Antibody Fv variants against a bacterial ester cyclase

The target is a bacterial ester cyclase with the sequence: MTQLRDFATRYTAAWCSQDAANVQKFFAPSGSLMINGGTSSVGRSAITQAAQGFMTAFPDLKVYMDDLVETQGKILYHWTFEGTHSETGKRVRISGFESWRIGDDGLIAESLGNFDAADLERQIKGANS

The starting Fv, numbered sequentially along its heavy (H:) and light (L:) chains, is: VH: QVQLVQSGAEVKKPGASVKVSCKASGYTFTKYDLNWMRQAPGQGLEWMGWISPLVGDTTYADKFQGRVTFTLDTSISTAYMELSRLRSDDTAVYYCARNMAHFFVPAASKWGQGTLVTVSS VL: DVVMTQSPLSLPVTLGQPASISCRSSQSLVLENGTSYLHWYLQKPGQSPQLLIYLASGQFWGVPDRFSGSGSGTDFTLKISRVEAEDVGVYYCMQTFQDPQTFGQGTKLEIK

Here is the predicted structure of the unmutated complex.
Amino acid sequence: MTQLRDFATRYTAAWCSQDAANVQKFFAPSGSLMINGGTSSVGRSAITQAAQGFMTAFPDLKVYMDDLVETQGKILYHWTFEGTHSETGKRVRISGFESWRIGDDGLIAESLGNFDAADLERQIKGANS
Amino acid sequence: QVQLVQSGAEVKKPGASVKVSCKASGYTFTKYDLNWMRQAPGQGLEWMGWISPLVGDTTYADKFQGRVTFTLDTSISTAYMELSRLRSDDTAVYYCARNMAHFFVPAASKWGQGTLVTVSS
Amino acid sequence: DVVMTQSPLSLPVTLGQPASISCRSSQSLVLENGTSYLHWYLQKPGQSPQLLIYLASGQFWGVPDRFSGSGSGTDFTLKISRVEAEDVGVYYCMQTFQDPQTFGQGTKLEIK
């Protein structure tokens, strides 16, 4: 398997670990994570807090790597996640991607995440909530 | 059930300090950020800042920078807010409040019962 | 600092009638993704605040359907479709877009 696919497999496992500190290790010390064009989490402390937000909302969070595609100098990491929302008890399943820029140190220098947040919100509340 | 239980009312003189405790139960303390707010008698709400029990990071509103300190004792799931150099206009009910379980939404959903701090000369 | 301005500050309402509260921010609360970082709280007499609406229009879990939020950017509205006796209290809008996070002055809702 390629070094990039091994990296992405370990990244996926970190998101499943319920330990947000495991996620930040895949980012450069000054690396960033921005989700859906929102506020950018810059640096490993901020990235840990961002990852913790998802893990707190979904204590049983599972992430699957659907595909890994190189395009125009970026890496597209396609994922599906599923989990049970910790406060509403509703089960969710949603797919999205991250666009990675990998730095010379082999770590994520910038990740731009994208998923349908309105759909996730609808699933958290449920049709019969 | 999620609870935030705060320490009792305090009466202080100007120039003193106060330390308010907030004991959490019913959830994993390190997984949720905590806010501190206050409300002067008959007045609106004011945000003082927040602390992350996971990483220990703090943010203080500029108005309180240099006078307020947020600390934690994770072994007893307790957060503390200490406000120094008290003035009469620091008389307020002080609240701790935990954020909701939502991706990246910093909206407090569970509030402590409040702690009245009275500063009088 | 972002200044949050509520209107009206006092809102007497006949039981069973609708109510509407306005909140305006001194600057935009919307990110590029269209999300507005504006929340609504109710503080009932003698109680701590409770979250009603998050992100302008998201109804917090367990909040009655008669409460709804709308608006984006700088102008936001909380609506109560039919006011009940338990809705008495002070309503606050709050922005979490920019530090320091700030509240509106409050709107006191009373049954007349």
């Amino acid at each position: 398997m390629t070094q990039l696919r091994d990296f992405a497999t370990r990244y996926t496992a970190a998101w499943c670990s319920q330990d947000a500190a495991n996620v930040q290790k895949f980012f450069a010390p000054s690396g960033s994570l921005m989700i859906n064009g929102g506020t950018s989490s810059v640096g490993r402390s901020a990235i840990t807090q961002a990852a913790q937000g998802f893990m707190t909302a979904f204590p049983d969070l599972k992430v699957y790597m659907d595909d890994l595609v190189e395009t125009q100098g970026k890496i597209l990491y396609h994922w599906t996640f599923e989990g049970t929302h910790s406060e509403t008890g509703k089960r969710v399943r949603i797919s999205g991607f991250e666009s990675w820029r990998i730095g010379d140190d082999g770590l994520i220098a910038e990740s731009l995440g994208n998923f349908d947040a309105a759909d996730l919100e609808r699933q958290i509340k449920g049709a019969n909530s | 059930q999620v609870q935030l239980v705060q320490s009792g009312a305090e009466v202080k003189k100007p120039g003193a300090s106060v330390k308010v405790s907030c004991k959490a139960s019913g959830y994993t303390f390190t997984k949720y950020d905590l806010n501190w707010m206050r409300q002067a008698p008959g007045q609106g709400l004011e945000w003082m800042g927040w602390i992350s029990p996971l990483v220990g990071d703090t943010t203080y509103a500029d108005k309180f920078q240099g006078r307020v300190t947020f600390t934690l004792d994770t072994s007893i799931s307790t957060a503390y807010m200490e406000l120094s150099r008290l003035r009469s206009d620091d008389t307020a009910v002080y609240y701790c409040a935990r954020n909701m379980a939502h991706f990246f939404v910093p909206a407090a959903s569970k509030w402590g019962q409040g702690t009245l701090v009275t500063v009088s000369s | 600092d972002v200044v949050m301005t509520q209107s009206p500050l006092s809102l007497p309402v006949t039981l069973g009638q609708p109510a509407s509260i306005s909140c305006r921010s001194s600057q935009s609360l919307v990110l590029e993704n269209g999300t507005s970082y504006l929340h609504w709280y109710l503080q009932k007499p003698g109680q701590s605040p409770q979250l009603l609406i998050y992100l302008a229009s998201g109804q917090f879990w367990g909040v009655p359907d008669r409460f709804s939020g709308s608006g984006s950017g700088t102008d936001f509205t909380l609506k109560i479709s039919r006011v009940e006796a338990e809705d008495v209290g002070v309503y606050y809008c709050m922005q979490t877009f920019q530090d320091p996070q700030t509240f509106g002055q409050g709107t006191k809702l009373e049954i007349k």

None of these antibodies has been made or assayed; all structures and binding effects are computed predictions.

With methionine in place of L:Leu31 and leucine in place of L:Tyr54, predicted affinity is far lower. In the starting sequence, L:Leu31 of CDR-L1 rests on target Gly38, while the framework residue L:Tyr54 lies against target Glu121 and hydrogen-bonds to it. Leucine cannot supply that bond, which may contribute, but the variant has no reliably modelled binding mode and the two effects cannot be separated.

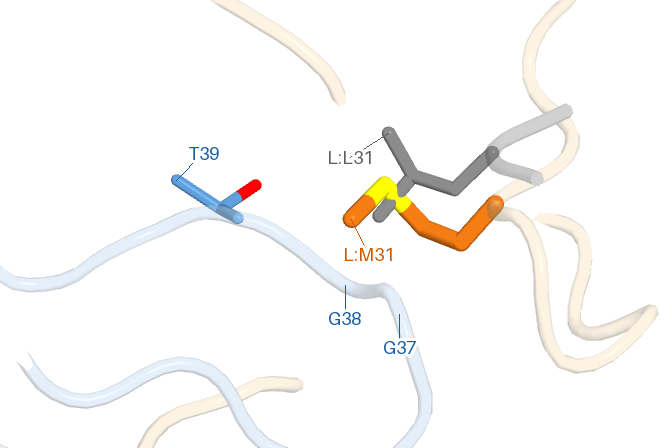
Methionine in place of L:Leu31, overlaid on the earlier pose near target Gly37, Gly38 and Thr39, with the old side chain gray, the new one orange and the target blue. Here and below, any dashes link polar atoms that lie close in one sampled model; the text goes by what most predictions agree on, which may be fewer bonds.

Histidine in place of H:Tyr32, together with tyrosine in place of H:Ser52, is predicted to be very harmful to binding. H:Tyr32 in CDR-H1 contacts target Thr56, and H:Ser52 in CDR-H2 just reaches Gln49 on the same target helix. A large ring at the serine's position might crowd that helix, although the modelled complex is too uncertain to show the cause.

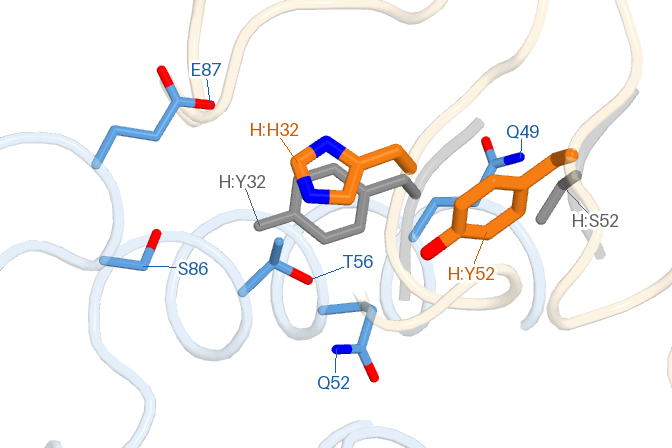
Histidine in place of H:Tyr32 and tyrosine in place of H:Ser52, with target Gln49, Gln52 and Thr56.

Against the starting sequence, serine in place of L:Glu32 plus tyrosine in place of L:Gly58 is computed to be far better. The CDR-L1 glutamate has no lasting contact, whereas serine hydrogen-bonds to the backbone of target Gly37. In CDR-L2, glycine only grazes target Lys125, whereas tyrosine offers a broad ring to Glu121. Either new contact could account for the gain, and both mutations enter the parent sequence, on which subsequent variants are built.

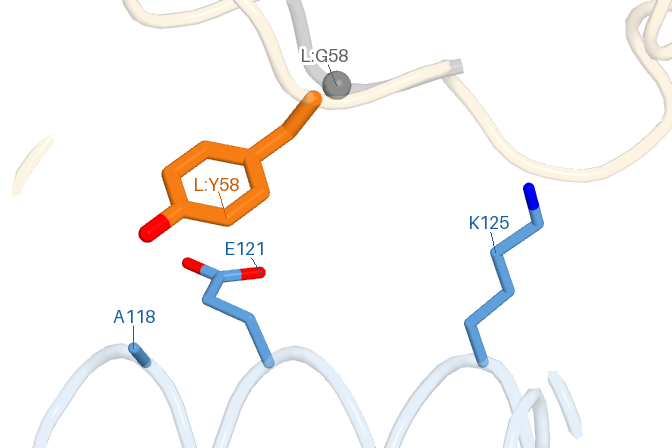
Tyrosine in place of L:Gly58, with target Ala118, Glu121 and Lys125.

Once proline is in place of H:Phe103, affinity is expected to be much higher. This CDR-H3 phenylalanine touches target Phe54, Phe115, Leu120, Glu121 and Ile124; proline instead sits against Phe54, Ala57 and Phe58. H:Phe104 takes up the contact with target Phe115 and H:Val55 gains one with Thr48, while H:Ala101 loses its backbone hydrogen bond to Glu87. A compact ring that stiffens the loop plausibly fits this hydrophobic patch better than a bulky aromatic one. The proline is carried forward.

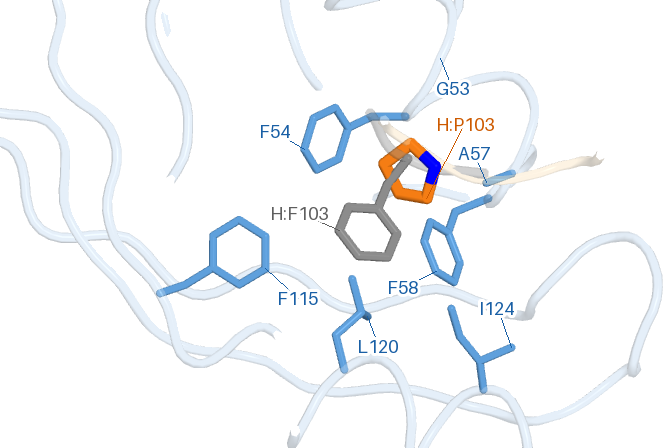
Proline in place of H:Phe103, with target Phe54, Ala57, Phe58 and Phe115.

For predicted binding, histidine in place of H:Lys31 is of little consequence. Both residues touch target Thr56 and hydrogen-bond to it through the CDR-H1 backbone, an interaction that needs no particular side chain. Histidine adds contact with target Gln52 without evident benefit, and the parent sequence keeps lysine.

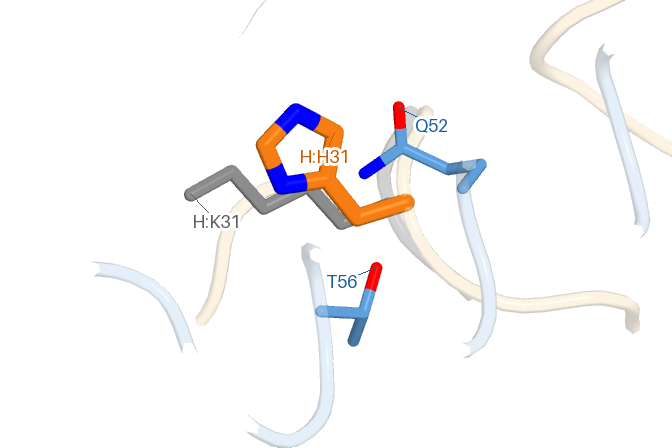
Histidine in place of H:Lys31, with target Gln52 and Thr56.

Relative to the parent sequence, leucine in place of H:Pro103 with asparagine in place of L:Leu31 is predicted to be far worse. Leucine retains target Phe54 and Phe58 but exchanges Ala57 for Phe81 and Leu120, and the H:Ala101 bond to Glu87 returns. Asparagine trades target Gly38 for Gly37 and bonds to the Asn36 backbone. These contacts do not explain the drop. Loss of proline's rigidity is one possibility, but neither mutation is examined alone.

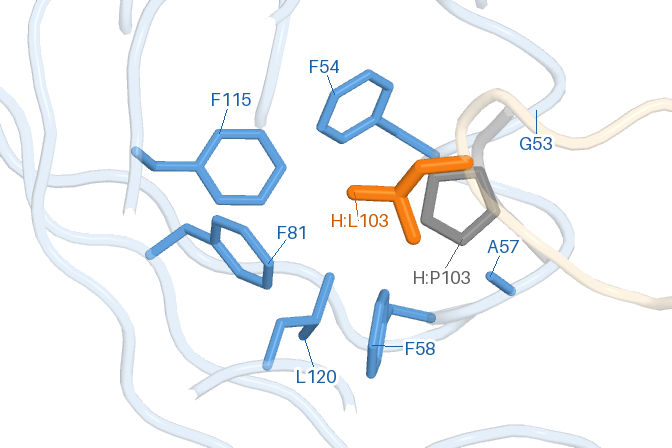
Leucine in place of H:Pro103, with target Phe54, Phe58, Phe81 and Leu120.

With arginine in place of L:Tyr58, modelled affinity is lower. Arginine still lies against target Glu121, but no salt bridge appears despite the opposite charges. A flat aromatic ring seems to serve here better than a flexible cation, and tyrosine stays.

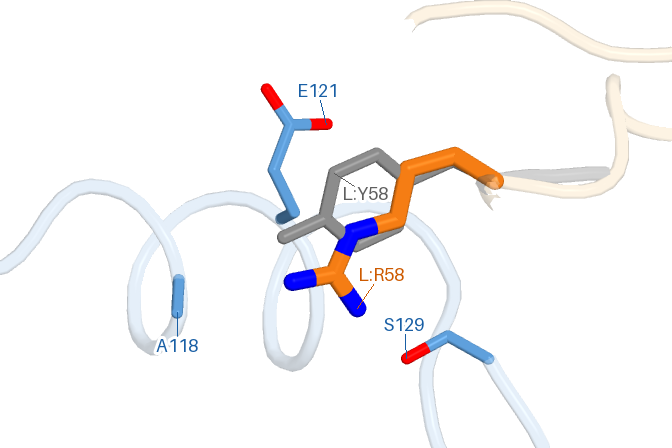
Arginine in place of L:Tyr58, with target Ala118, Glu121 and Ser129.

Histidine in place of H:Lys31, combined with glutamate in place of H:Asp57, makes little difference to computed binding. Histidine behaves as before. The longer acid in CDR-H2 keeps the hydrogen bond to target Ser45 but loses that to Gln49, and H:Val55 parts from Thr48. Those two contacts appear dispensable here, and neither mutation is adopted.

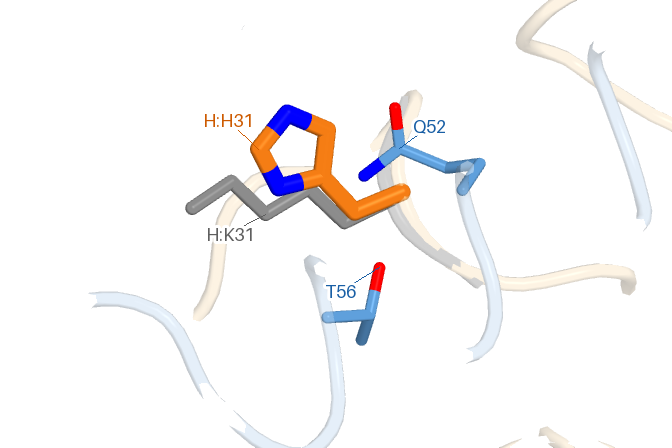
Histidine in place of H:Lys31, beside target Gln52 and Thr56.

Compared with the parent sequence, leucine in place of H:Pro103 with phenylalanine in place of L:Trp61 is predicted to be much worse. L:Trp61 in CDR-L2 spans target His85, Glu87, Thr88 and Ile124 and hydrogen-bonds to Glu87; phenylalanine is smaller and has no side-chain donor. The variant cannot be placed on the target with confidence. Both variants with H:Leu103 fare badly, which casts suspicion on that residue without excluding a cost from removing the tryptophan.

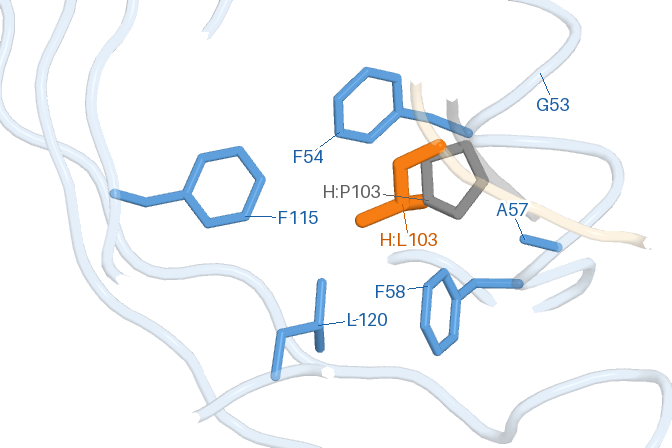
Leucine in place of H:Pro103, with target Phe54, Ala57, Phe58 and Leu120.

Once histidine is in place of H:Lys31 and isoleucine in place of H:Asp33, predicted affinity is higher. The CDR-H1 aspartate hardly reaches target Gln49, whereas isoleucine settles against it, and H:Val55 and H:Asp57 give up their contacts with that glutamine. Since the histidine alone is neutral in the same parent sequence, isoleucine probably supplies the gain, perhaps by covering the glutamine's methylene groups with a nonpolar surface. Both mutations are carried forward.

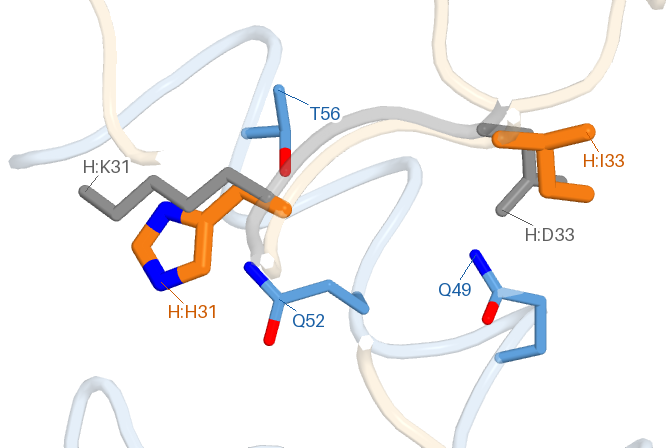
Histidine in place of H:Lys31 and isoleucine in place of H:Asp33, with target Gln49, Gln52 and Thr56.

For modelled binding, phenylalanine in place of H:Tyr32 with tryptophan in place of L:Leu31 is roughly neutral. Phenylalanine preserves the contact with target Thr56, suggesting that the hydroxyl is unnecessary. Tryptophan spreads beyond target Gly38 to Gly37 and Thr39, but covering more of this loop brings no apparent advantage. The parent sequence stands.

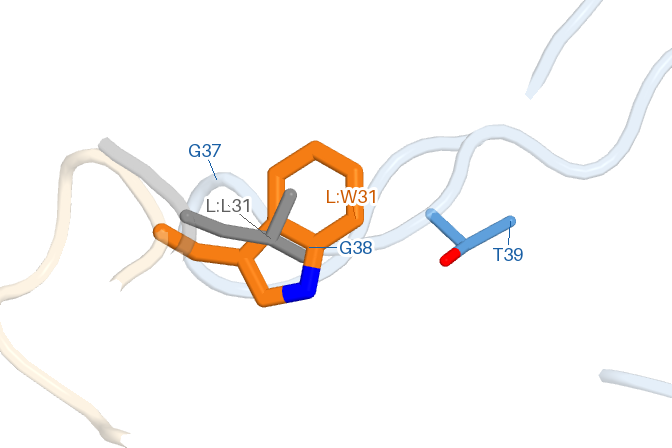
Tryptophan in place of L:Leu31, with target Gly37, Gly38 and Thr39.

Set against the parent sequence, glycine in place of L:Ser32 with aspartate in place of L:Asn33 is computed to be about equivalent. The original residues hydrogen-bond to the backbones of target Gly37 and Asn36, respectively. Their replacements reach the same partners through their own backbones, which may explain the tolerance. Neither is retained.

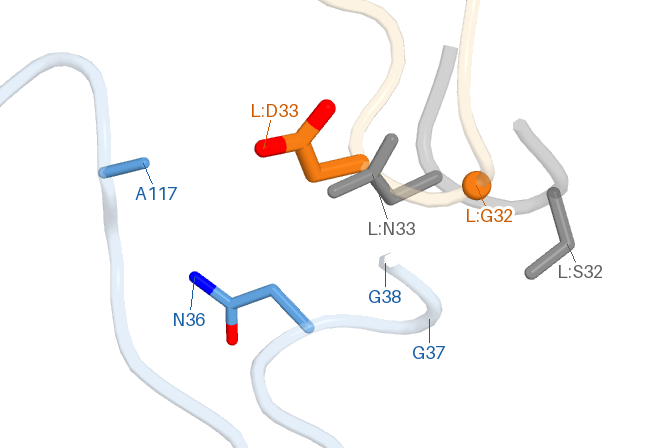
Glycine in place of L:Ser32 and aspartate in place of L:Asn33, with target Asn36, Gly37 and Gly38.

With glycine in place of L:Ser32 and threonine in place of L:Gln59, expected affinity is essentially unchanged. Here glycine loses the hydrogen bond and only brushes target Asn36 and Gly37, while threonine in CDR-L2 maintains a bond to Lys125 through its backbone. The bond to Gly37 thus looks inessential, hinting that the earlier light-chain gain owes more to adding L:Tyr58 or removing L:Glu32. The parent sequence is kept.

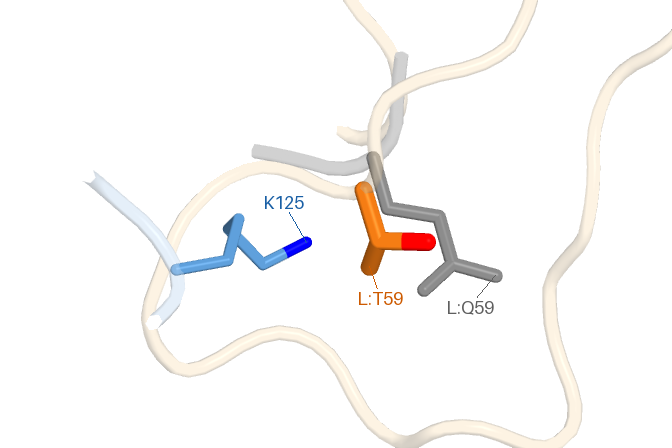
Threonine in place of L:Gln59, with target Lys125.

Phenylalanine in place of L:Tyr37, paired with arginine in place of L:Tyr54, has little predicted effect on binding. The first mutation removes faint CDR-L1 contacts with target Gly38 and Thr39. Arginine replaces tyrosine's hydrogen bond and packing at target Glu121 with a salt bridge and a bond to its backbone. L:Leu55 also meets Glu121 and H:Ala101 regains its bond to Glu87, but L:Asn33 loses its bond to Asn36. Gains and losses may cancel, and the variant is set aside.

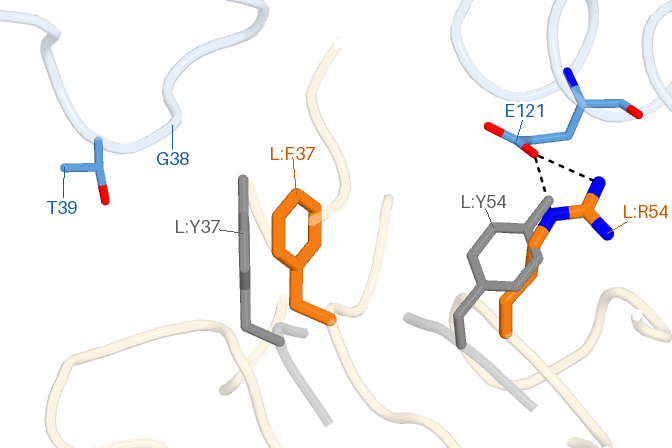
Phenylalanine in place of L:Tyr37 and arginine in place of L:Tyr54, with target Gly38, Thr39 and Glu121.

The best design carries H:His31, H:Ile33, H:Pro103, L:Ser32 and L:Tyr58. It has a confidently modelled interface and is predicted to bind far better than the start.

Its sequence is: VH: QVQLVQSGAEVKKPGASVKVSCKASGYTFTHYILNWMRQAPGQGLEWMGWISPLVGDTTYADKFQGRVTFTLDTSISTAYMELSRLRSDDTAVYYCARNMAHPFVPAASKWGQGTLVTVSS VL: DVVMTQSPLSLPVTLGQPASISCRSSQSLVLSNGTSYLHWYLQKPGQSPQLLIYLASYQFWGVPDRFSGSGSGTDFTLKISRVEAEDVGVYYCMQTFQDPQTFGQGTKLEIK

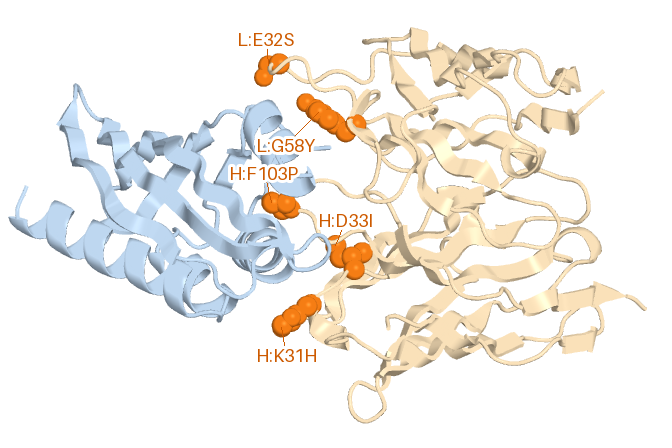
The whole final complex, with the target pale blue, the Fv pale orange and side chains that differ from the start as orange spheres.

Against this target, the predictions favor a compact, rigid H:Pro103 on the hydrophobic patch of Phe54, Ala57 and Phe58, with H:Phe104 beside it covering target Ile35 and Phe115. They also favor aromatic L:Tyr58 against target Glu121 and nonpolar H:Ile33 against Gln49. Light-chain position 54 seems best filled by a hydrogen-bond donor to Glu121, whether tyrosine or arginine. H:His102 also bonds to Glu121, while H:Arg98, H:Ala101 and L:Trp61 hold the target around Glu87, although their individual contributions are not isolated.

The predictions are more permissive at heavy-chain position 31 and along CDR-L1, where many contacts involve backbone atoms and extra coverage gains little. They disfavor phenylalanine at heavy-chain position 103 and arginine at light-chain position 58. On the weaker evidence of paired mutations, they also argue against H:Leu103, a bulky H:Tyr52, and the loss of hydrogen-bond donors in L:Leu54 and L:Phe61.